# A nanobody against a lizard intestinal fatty acid-binding protein

This site mixes greasy and charged chemistry at close range. A helical stretch sets leucine and valine beside two lysines, while the surrounding loops offer asparagines, a histidine, a phenylalanine, an aspartate and backbone groups. A binder that covers the nonpolar atoms must also accommodate polar neighbours that are costly to strip of water.

The target is the intestinal fatty acid-binding protein of a Lacertinae lizard, and the binder is a nanobody. Every structure and outcome here is computed, and none is measured.

Target sequence: MAFDGTWKVEKSENYEKFMEAMGINLVKRKLGAHDNLKIIIQQDGNKFTIKESSNFRTIEIVFNLKENFDYSLADGTELHGNWDLKGSQLVGTFNRKDNGKELKALREIEGDEMIQTYVYEGVTAKRIFKRG

Starting nanobody: QVQLQESGGGLVQAGGSLRLSCAASGSSISIDAMGWYRQAPGKEREFVAAISYNGYAVYADSVKGRFTISRDNAKNTVYLQMNSLKPEDTAVYYCAVSLNIFSNDEYWGQGTQVTVSS

The two are predicted to dock like this:
Amino acid sequence: MAFDGTWKVEKSENYEKFMEAMGINLVKRKLGAHDNLKIIIQQDGNKFTIKESSNFRTIEIVFNLKENFDYSLADGTELHGNWDLKGSQLVGTFNRKDNGKELKALREIEGDEMIQTYVYEGVTAKRIFKRG
Amino acid sequence: QVQLQESGGGLVQAGGSLRLSCAASGSSISIDAMGWYRQAPGKEREFVAAISYNGYAVYADSVKGRFTISRDNAKNTVYLQMNSLKPEDTAVYYCAVSLNIFSNDEYWGQGTQVTVSS
Repeated sequence: MAFDGTWKVEKSENYEKFMEAMGINLVKRKLGAHDNLKIIIQQDGNKFTIKESSNFRTIEIVFNLKENFDYSLADGTELHGNWDLKGSQLVGTFNRKDNGKELKALREIEGDEMIQTYVYEGVTAKRIFKRG
Repeated sequence: QVQLQESGGGLVQAGGSLRLSCAASGSSISIDAMGWYRQAPGKEREFVAAISYNGYAVYADSVKGRFTISRDNAKNTVYLQMNSLKPEDTAVYYCAVSLNIFSNDEYWGQGTQVTVSS
């Protein structure tokens, strides 16, 4: 499956401004901005198993495409929503549990990179992962 | 409420070392992330180092290799070991803490002066 494997963050664009827009405090933003995030993705049909290892914690996330679930970002922001596979792109539509505002996410493969895009309140951030 | 008590600042000659401490206290507190920031006269406050509950540390480029952040979770205390000090490290150093991972509450200390003479 196209997303399967081990992915390590190589570069982040506008990520600290995105975290600021999300209301993440300064100490957590600095930990997140310098994060050595590693994710391991396994897809089995519509089921995804993702293990995330970040500066904050290591967690395992299991979801089915198009089915809503609860997800906490590494900084603790709680979300409710789903991922869907639209063509070759994973499209995430989430709402924050604390204020109801929408967070959009996108994951796509370009060569040996996975590009993750977040959009929140008009602020766009990208995280670029390499296979590792 | 969280109270932060910084200590360990002072005057030191270039090339010397200092160790800063910051103890967090308060009723029923849980501290997730802890960090150090500094502000030199006429400059904006800048990031120095931060450490997560499980000990993962990040540093500003200007202090990498010279400063080490550590924490004692039983005492809710963060430390900053500052080696090979330079006059450019002269600043008021501020401790900052973030409560548990599910809270965005953030608390700051009053600061401790570090002065590095040439």

Numbering runs sequentially along each chain and follows no antibody scheme. Each variant is made from, and compared with, the parent, meaning the best design so far.

## 1. Glu106Leu

Predicted effect of Glu106Leu: strongly favorable for binding. In the parent, this CDR3 glutamate lies against target Asn25 and Leu26 and hydrogen-bonds to the backbone of target Leu26 and Val27. Leucine gives up those bonds but packs against all three residues. A hydrocarbon side chain plausibly suits the nonpolar start of the helix better than a carboxylate, which must shed water to sit there. Leu106 is carried forward.

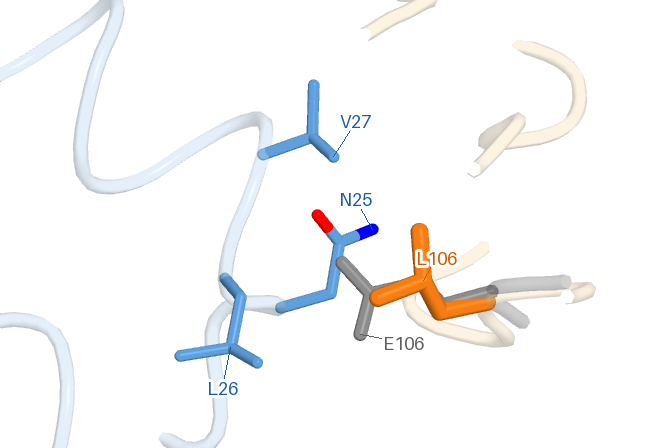
Glu106Leu beside target Asn25, Leu26 and Val27, with the old side chain in gray, the new one in orange and target residues in blue. Throughout, dashed lines are the polar contacts of just the one model drawn; the discussion ignores those that don't recur across predictions.

## 2. Ala33Pro

Predicted binding strength for the Ala33Pro variant is higher than for the parent. The CDR1 alanine only grazes target Val27 and Leu31, whereas proline rests on target Leu31 and Phe56. Binder Tyr53 also gains contact with target Asn55 and Phe56, although two hydrogen bonds are lost elsewhere. The proline ring may help both by adding nonpolar surface and by stiffening the loop. Pro33 joins the parent.

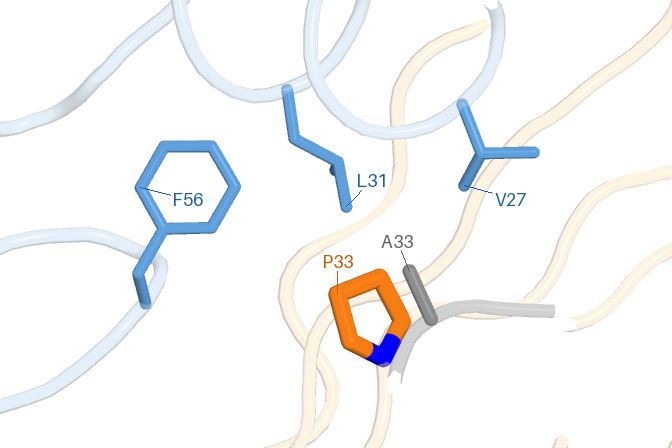
Ala33Pro with target Val27, Leu31 and Phe56.

## 3. Phe102Pro

Carrying Phe102Pro, the nanobody is expected to bind far more weakly than the parent. The CDR3 phenylalanine covers target Gly76 and Glu78, but proline finds no lasting contact. Its neighbour Ile101 loses a backbone hydrogen bond to target Lys28, along with packing against target Phe56 and Arg57. In this parent, the substitution appears to disturb the loop beyond the mutated position. The parent stands.

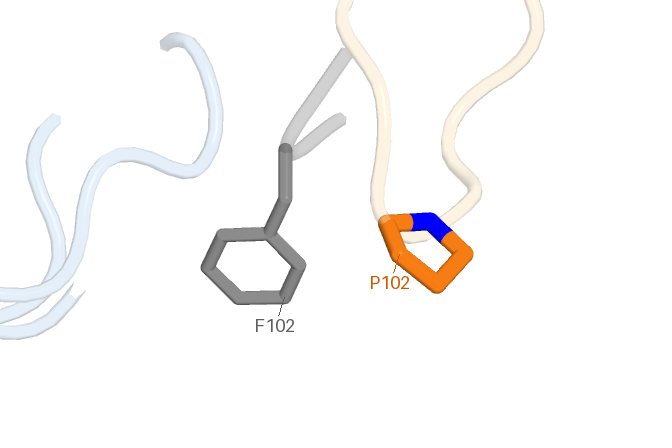
Phe102Pro, with the old binder laid onto the new pose and no target residue near enough to draw.

## 4. Tyr56Phe

In terms of predicted binding, Tyr56Phe is neither a clear gain nor a clear loss. Removing the hydroxyl from this CDR2 residue removes its hydrogen bond to the backbone of target His34, while the ring stays against target Asn36 and Asn55. The bond seems to add little, perhaps because water serves its partners about as well. The parent keeps tyrosine.

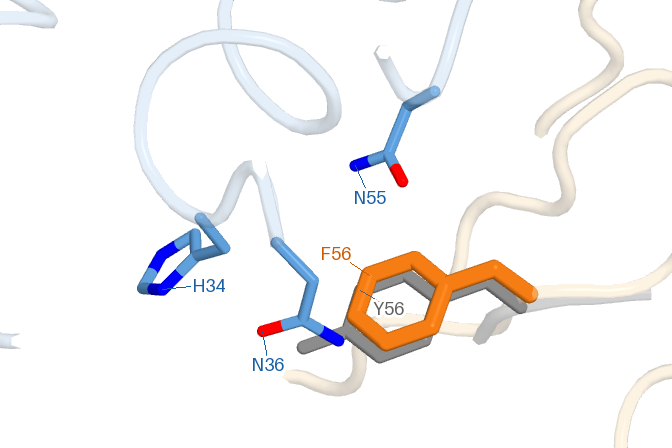
Tyr56Phe with target His34, Asn36 and Asn55.

## 5. Ser52His

If the binder takes on Ser52His, its complex is predicted to form less readily. The CDR2 serine touches target Leu31 and Asn55; histidine keeps the first and trades the second for target Phe56. Binder Asn54 and Tyr56 gain hydrogen bonds to the target backbone, but binder Pro33 and Tyr53 both lose their hold on target Phe56. In this setting, the larger imidazole may displace more useful packing than it supplies. The variant is set aside.

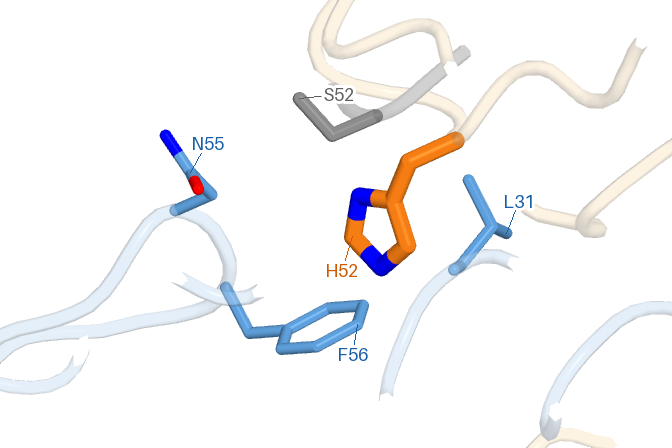
Ser52His with target Leu31, Asn55 and Phe56.

## 6. Ser52His, Tyr56Phe and Phe102Pro

The complex with the binder bearing Ser52His, Tyr56Phe and Phe102Pro is predicted to be tighter than with the parent. Binder His52 sits against target Phe56. Binder Phe56 leaves target Asn36 and lacks the tyrosine's hydrogen bond, but spreads across target Leu31, His34, Asn55 and Phe56. Binder Pro102 now lies on target Gly76 and Thr77, whereas phenylalanine reaches Gly76 and Glu78.

Taken singly on the same parent, these mutations are unfavorable, neutral and strongly unfavorable, so the gain belongs to the combination. One reading is that the repacked CDR2 seats the nanobody in a way that lets the proline reach the target strand. All three are carried forward.

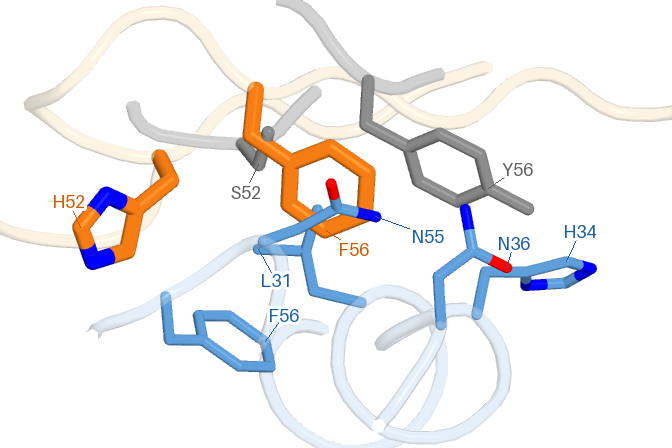
Tyr56Phe and Ser52His with target Leu31, His34, Asn36, Asn55 and Phe56.

## 7. Met34Trp

Predicted effect of Met34Trp: unfavorable for binding. Both side chains at this CDR1 position make only marginal contact with target Val27, so direct contacts do not explain the result. Farther away, binder Asp105 loses its backbone hydrogen bond to target Asn25. Position 34 usually faces a nanobody's core, where a bulky indole could shift the loops. Met34 stays.

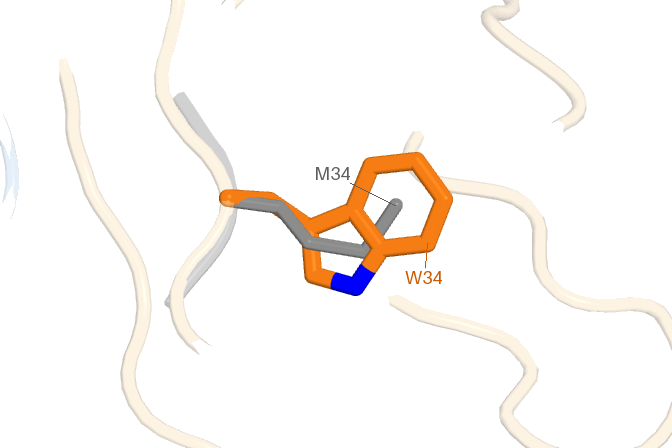
Met34Trp, with no target residue near enough to draw.

## 8. Pro33Phe, Ile51Met and Asn104Asp

Modelled binding strength for the variant with Pro33Phe, Ile51Met and Asn104Asp is lower than for the parent. Binder Phe33 retains target Lys28 and Leu31 but loses the proline's packing against Val27. In CDR2, Met51 skims target Leu31 just as isoleucine does. In CDR3, Asp104 leaves target Gly23 and bonds through its backbone to target Asn25, which binder Asp105 releases. New hydrogen bonds elsewhere evidently do not compensate, and no single mutation can be blamed. None is kept.

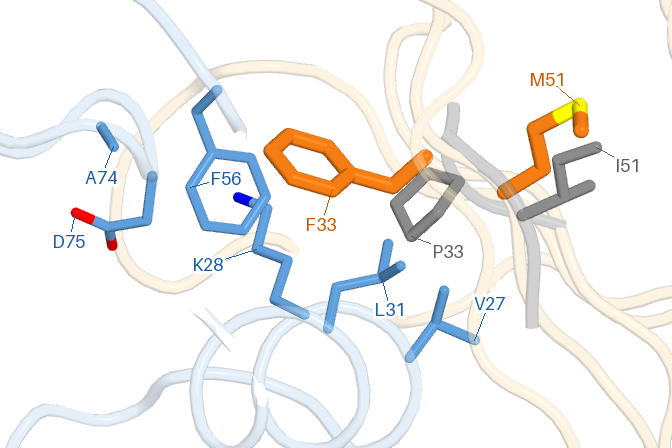
Pro33Phe and Ile51Met with target residues including Val27, Lys28, Leu31 and Phe56.

## 9. Leu106Asp

Carrying Leu106Asp, the nanobody is predicted to be a weaker binder than the parent. Aspartate touches target Asn25 and hydrogen-bonds to it and to the backbone of target Leu26, but it no longer packs against Leu26 or Val27. As with the starting glutamate, an acid here makes more hydrogen bonds than leucine and still fares worse. This supports the inference that nonpolar cover matters more at this spot. Leu106 stays.

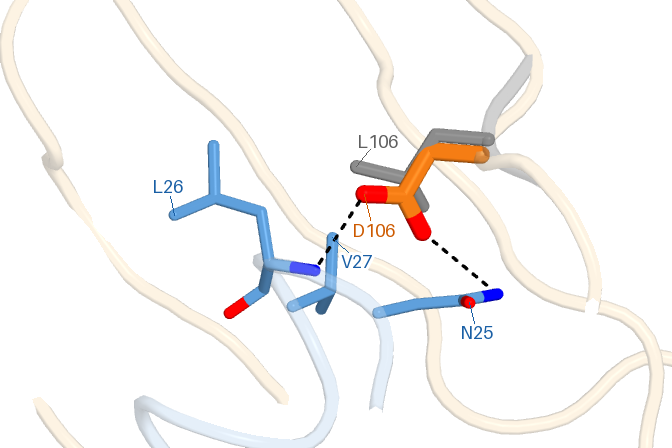
Leu106Asp with target Asn25, Leu26 and Val27.

## 10. Ser98Asp

In terms of predicted binding, Ser98Asp is a large step backward. The CDR3 aspartate preserves serine's hydrogen bond to target Asn25 and adds a salt bridge to target Lys28. However, the backbone bonds from binder Ile101 to that lysine and from binder Asn104 to target Gly23 are lost, though Asn104 bonds to Gly23 through its side chain instead. Binder Pro102 also slips off target Gly76. The carboxylate may draw the lysine away from the loop backbone, costing more than the ion pair returns. Ser98 is retained.

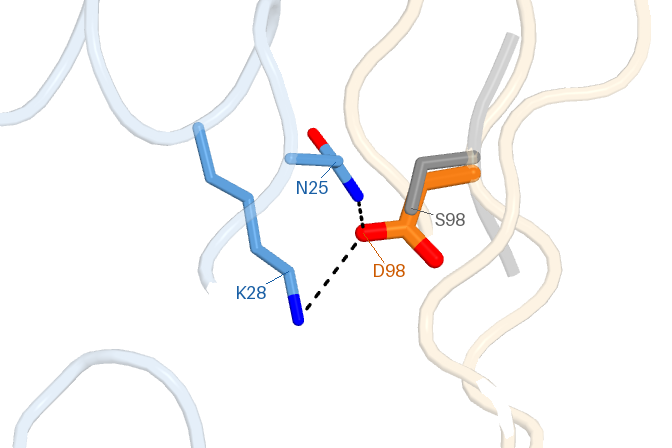
Ser98Asp with target Asn25 and Lys28.

## 11. Val58Arg

With Val58Arg in the binder, the complex is expected to form less readily. The CDR2 arginine keeps valine's packing against target Leu31 and His34 and adds a hydrogen bond to the histidine. Meanwhile, binder Phe56 loses target His34, binder Ile101 loses its bond to target Lys28, and binder Pro102 leaves target Gly76. The long side chain may crowd its aromatic neighbour and nudge the whole interface. The parent keeps valine.

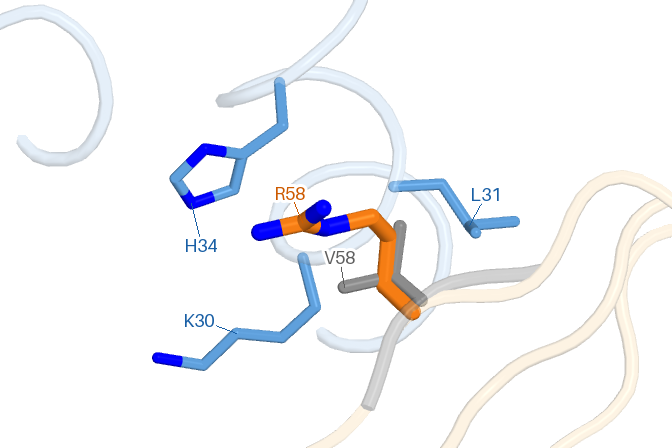
Val58Arg with target Lys30, Leu31 and His34.

## 12. Asp32Glu, Pro102Ser and Asn104Gln

The modelled complex with Asp32Glu, Pro102Ser and Asn104Gln is looser than with the parent. In CDR1, Glu32 lacks even the aspartate's faint contact with target Lys28. Binder Ser102 only brushes the target, giving up the proline's seat on Gly76 and Thr77. Binder Gln104 exchanges a backbone bond with target Gly23 for side-chain bonds to target Asp75 and the Asn25 backbone. Lost proline packing could outweigh these additions, but the three effects cannot be separated. The parent is unchanged.

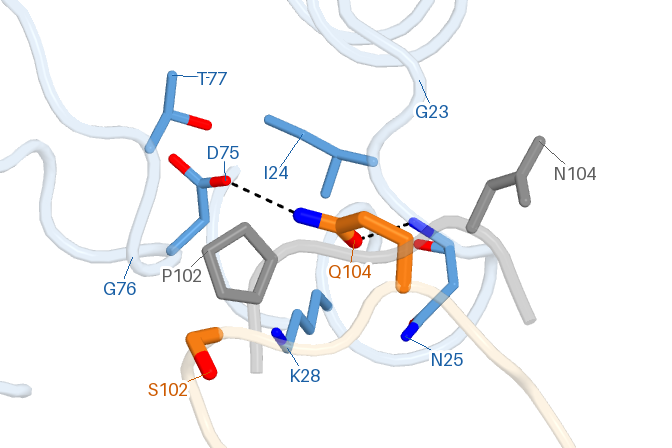
Asn104Gln and Pro102Ser with target residues including Gly23, Asn25, Asp75, Gly76 and Thr77.

## 13. Phe56Arg

Predicted effect of binder Phe56Arg: strongly unfavorable for binding. The phenyl ring spans target Leu31, His34, Asn55 and Phe56, of which arginine keeps only Asn55. Binder Pro33 also comes away from target Val27 and Lys28, and binder Asn54 loses its bond to the backbone of target Asn55. A flexible, charged chain seems a poor substitute for a ring on this partly aromatic patch. Phenylalanine stays.

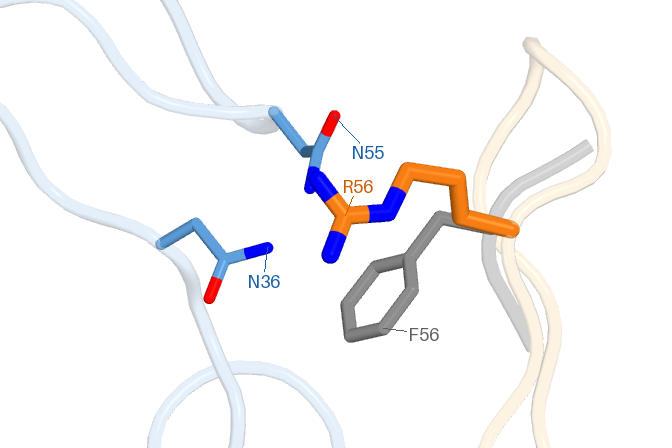
Phe56Arg with target Asn36 and Asn55, the old binder laid onto the new pose.

## 14. Phe56Ile, Ile101Val and Pro102Ile

Computed binding strength for the variant with Phe56Ile, Ile101Val and Pro102Ile is much lower than for the parent. Binder Ile56 scarcely reaches target Asn55, and binder Ile102 replaces the proline's packing with glancing contacts. Binder Val101 preserves the backbone bond to target Lys28 and touches target Arg57. Binder Pro33 and Asn54 suffer the same losses as with Phe56Arg, which hints at the missing ring without isolating it. All three mutations are dropped.

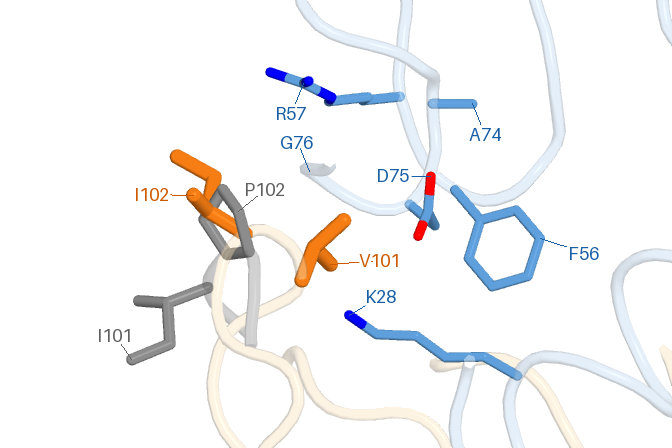
Pro102Ile and Ile101Val with target residues including Lys28, Arg57, Asp75 and Gly76, the old binder laid onto the new pose.

## 15. Ile51Asn

Carrying Ile51Asn, the nanobody is expected to be a much weaker binder than the parent. Neither residue does more than skim target Leu31, so the cause is probably indirect. Binder Pro33 loses target Val27 and Lys28, and binder Ile101 loses its bond to that lysine. Position 51 normally packs inward beneath CDR2, where a polar amide could unsettle the support for the binding loops. Ile51 is retained.

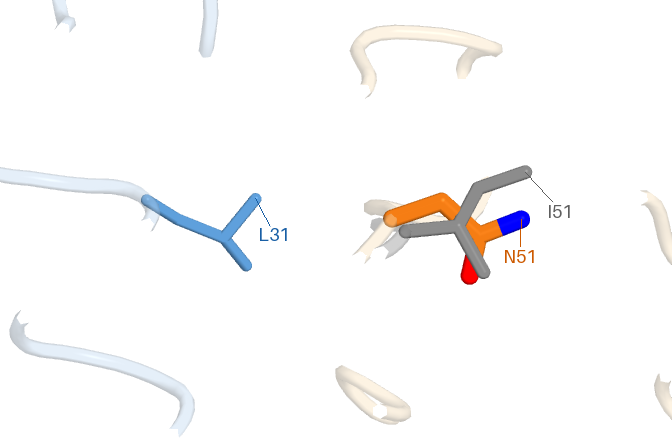
Ile51Asn with target Leu31.

## 16. Met34Phe, Val58Tyr and Ser103His

In terms of predicted binding, combining Met34Phe, Val58Tyr and Ser103His is a large step backward. Binder positions 34 and 103 hardly meet the target before or after. Binder Tyr58 hydrogen-bonds to target His34 but gives up Leu31, while binder Phe56 loses target His34 and Phe56. The backbone bond between binder Asn104 and target Gly23 also disappears. Crowding at position 58 would echo Val58Arg, though the other mutations may contribute. The parent stands.

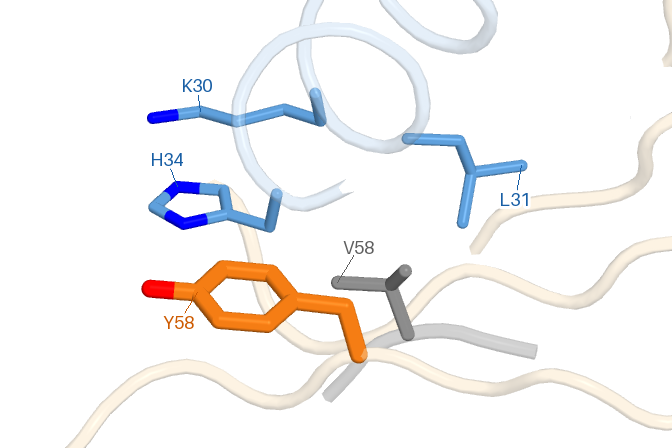
Val58Tyr with target Lys30, Leu31 and His34.

## The final design and what the target favors

The best design is variant 6, which carries Ala33Pro, Ser52His, Tyr56Phe, Phe102Pro and Glu106Leu. It is predicted to bind far better than the starting nanobody, and its interface is modelled with confidence.

Final sequence: QVQLQESGGGLVQAGGSLRLSCAASGSSISIDPMGWYRQAPGKEREFVAAIHYNGFAVYADSVKGRFTISRDNAKNTVYLQMNSLKPEDTAVYYCAVSLNIPSNDLYWGQGTQVTVSS

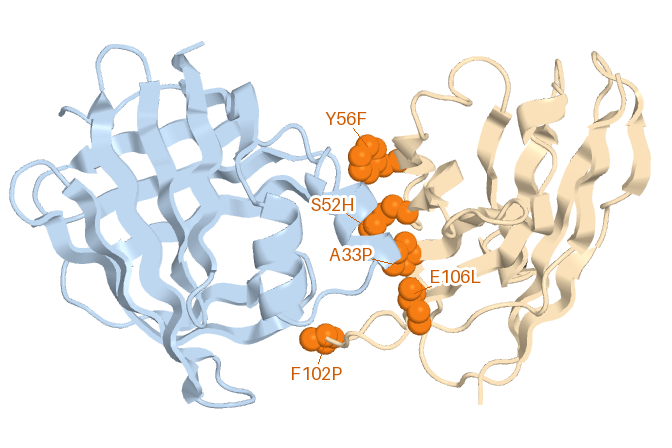
The final complex, with the target in pale blue, the binder in pale orange and side chains that differ from the start as orange spheres.

The predictions favor compact nonpolar side chains along the target helix: leucine at binder position 106 over target Leu26 and Val27, proline at 33 against target Val27, Lys28 and Leu31, and valine at 58 beside target Leu31 and His34. At binder position 56 they favor an aromatic ring spanning target Leu31, His34, Asn55 and Phe56. That phenylalanine helps as a set with binder His52 and Pro102, although none of the three helps alone.

In CDR3, the favored design has a small, neutral serine at 98 bonding to target Asn25, plus backbone bonds from binder Ile101, Asn104 and Asp105 to target Lys28, Gly23 and Asn25, respectively. Binder Met34 and Ile51 appear best left in place despite their scant contact.

The predictions disfavor acids at binder positions 98 and 106, arginine at 56 or 58, a bulky ring at 34 and a polar amide at 51. They also weigh against adding a hydrogen bond or salt bridge at the cost of existing packing.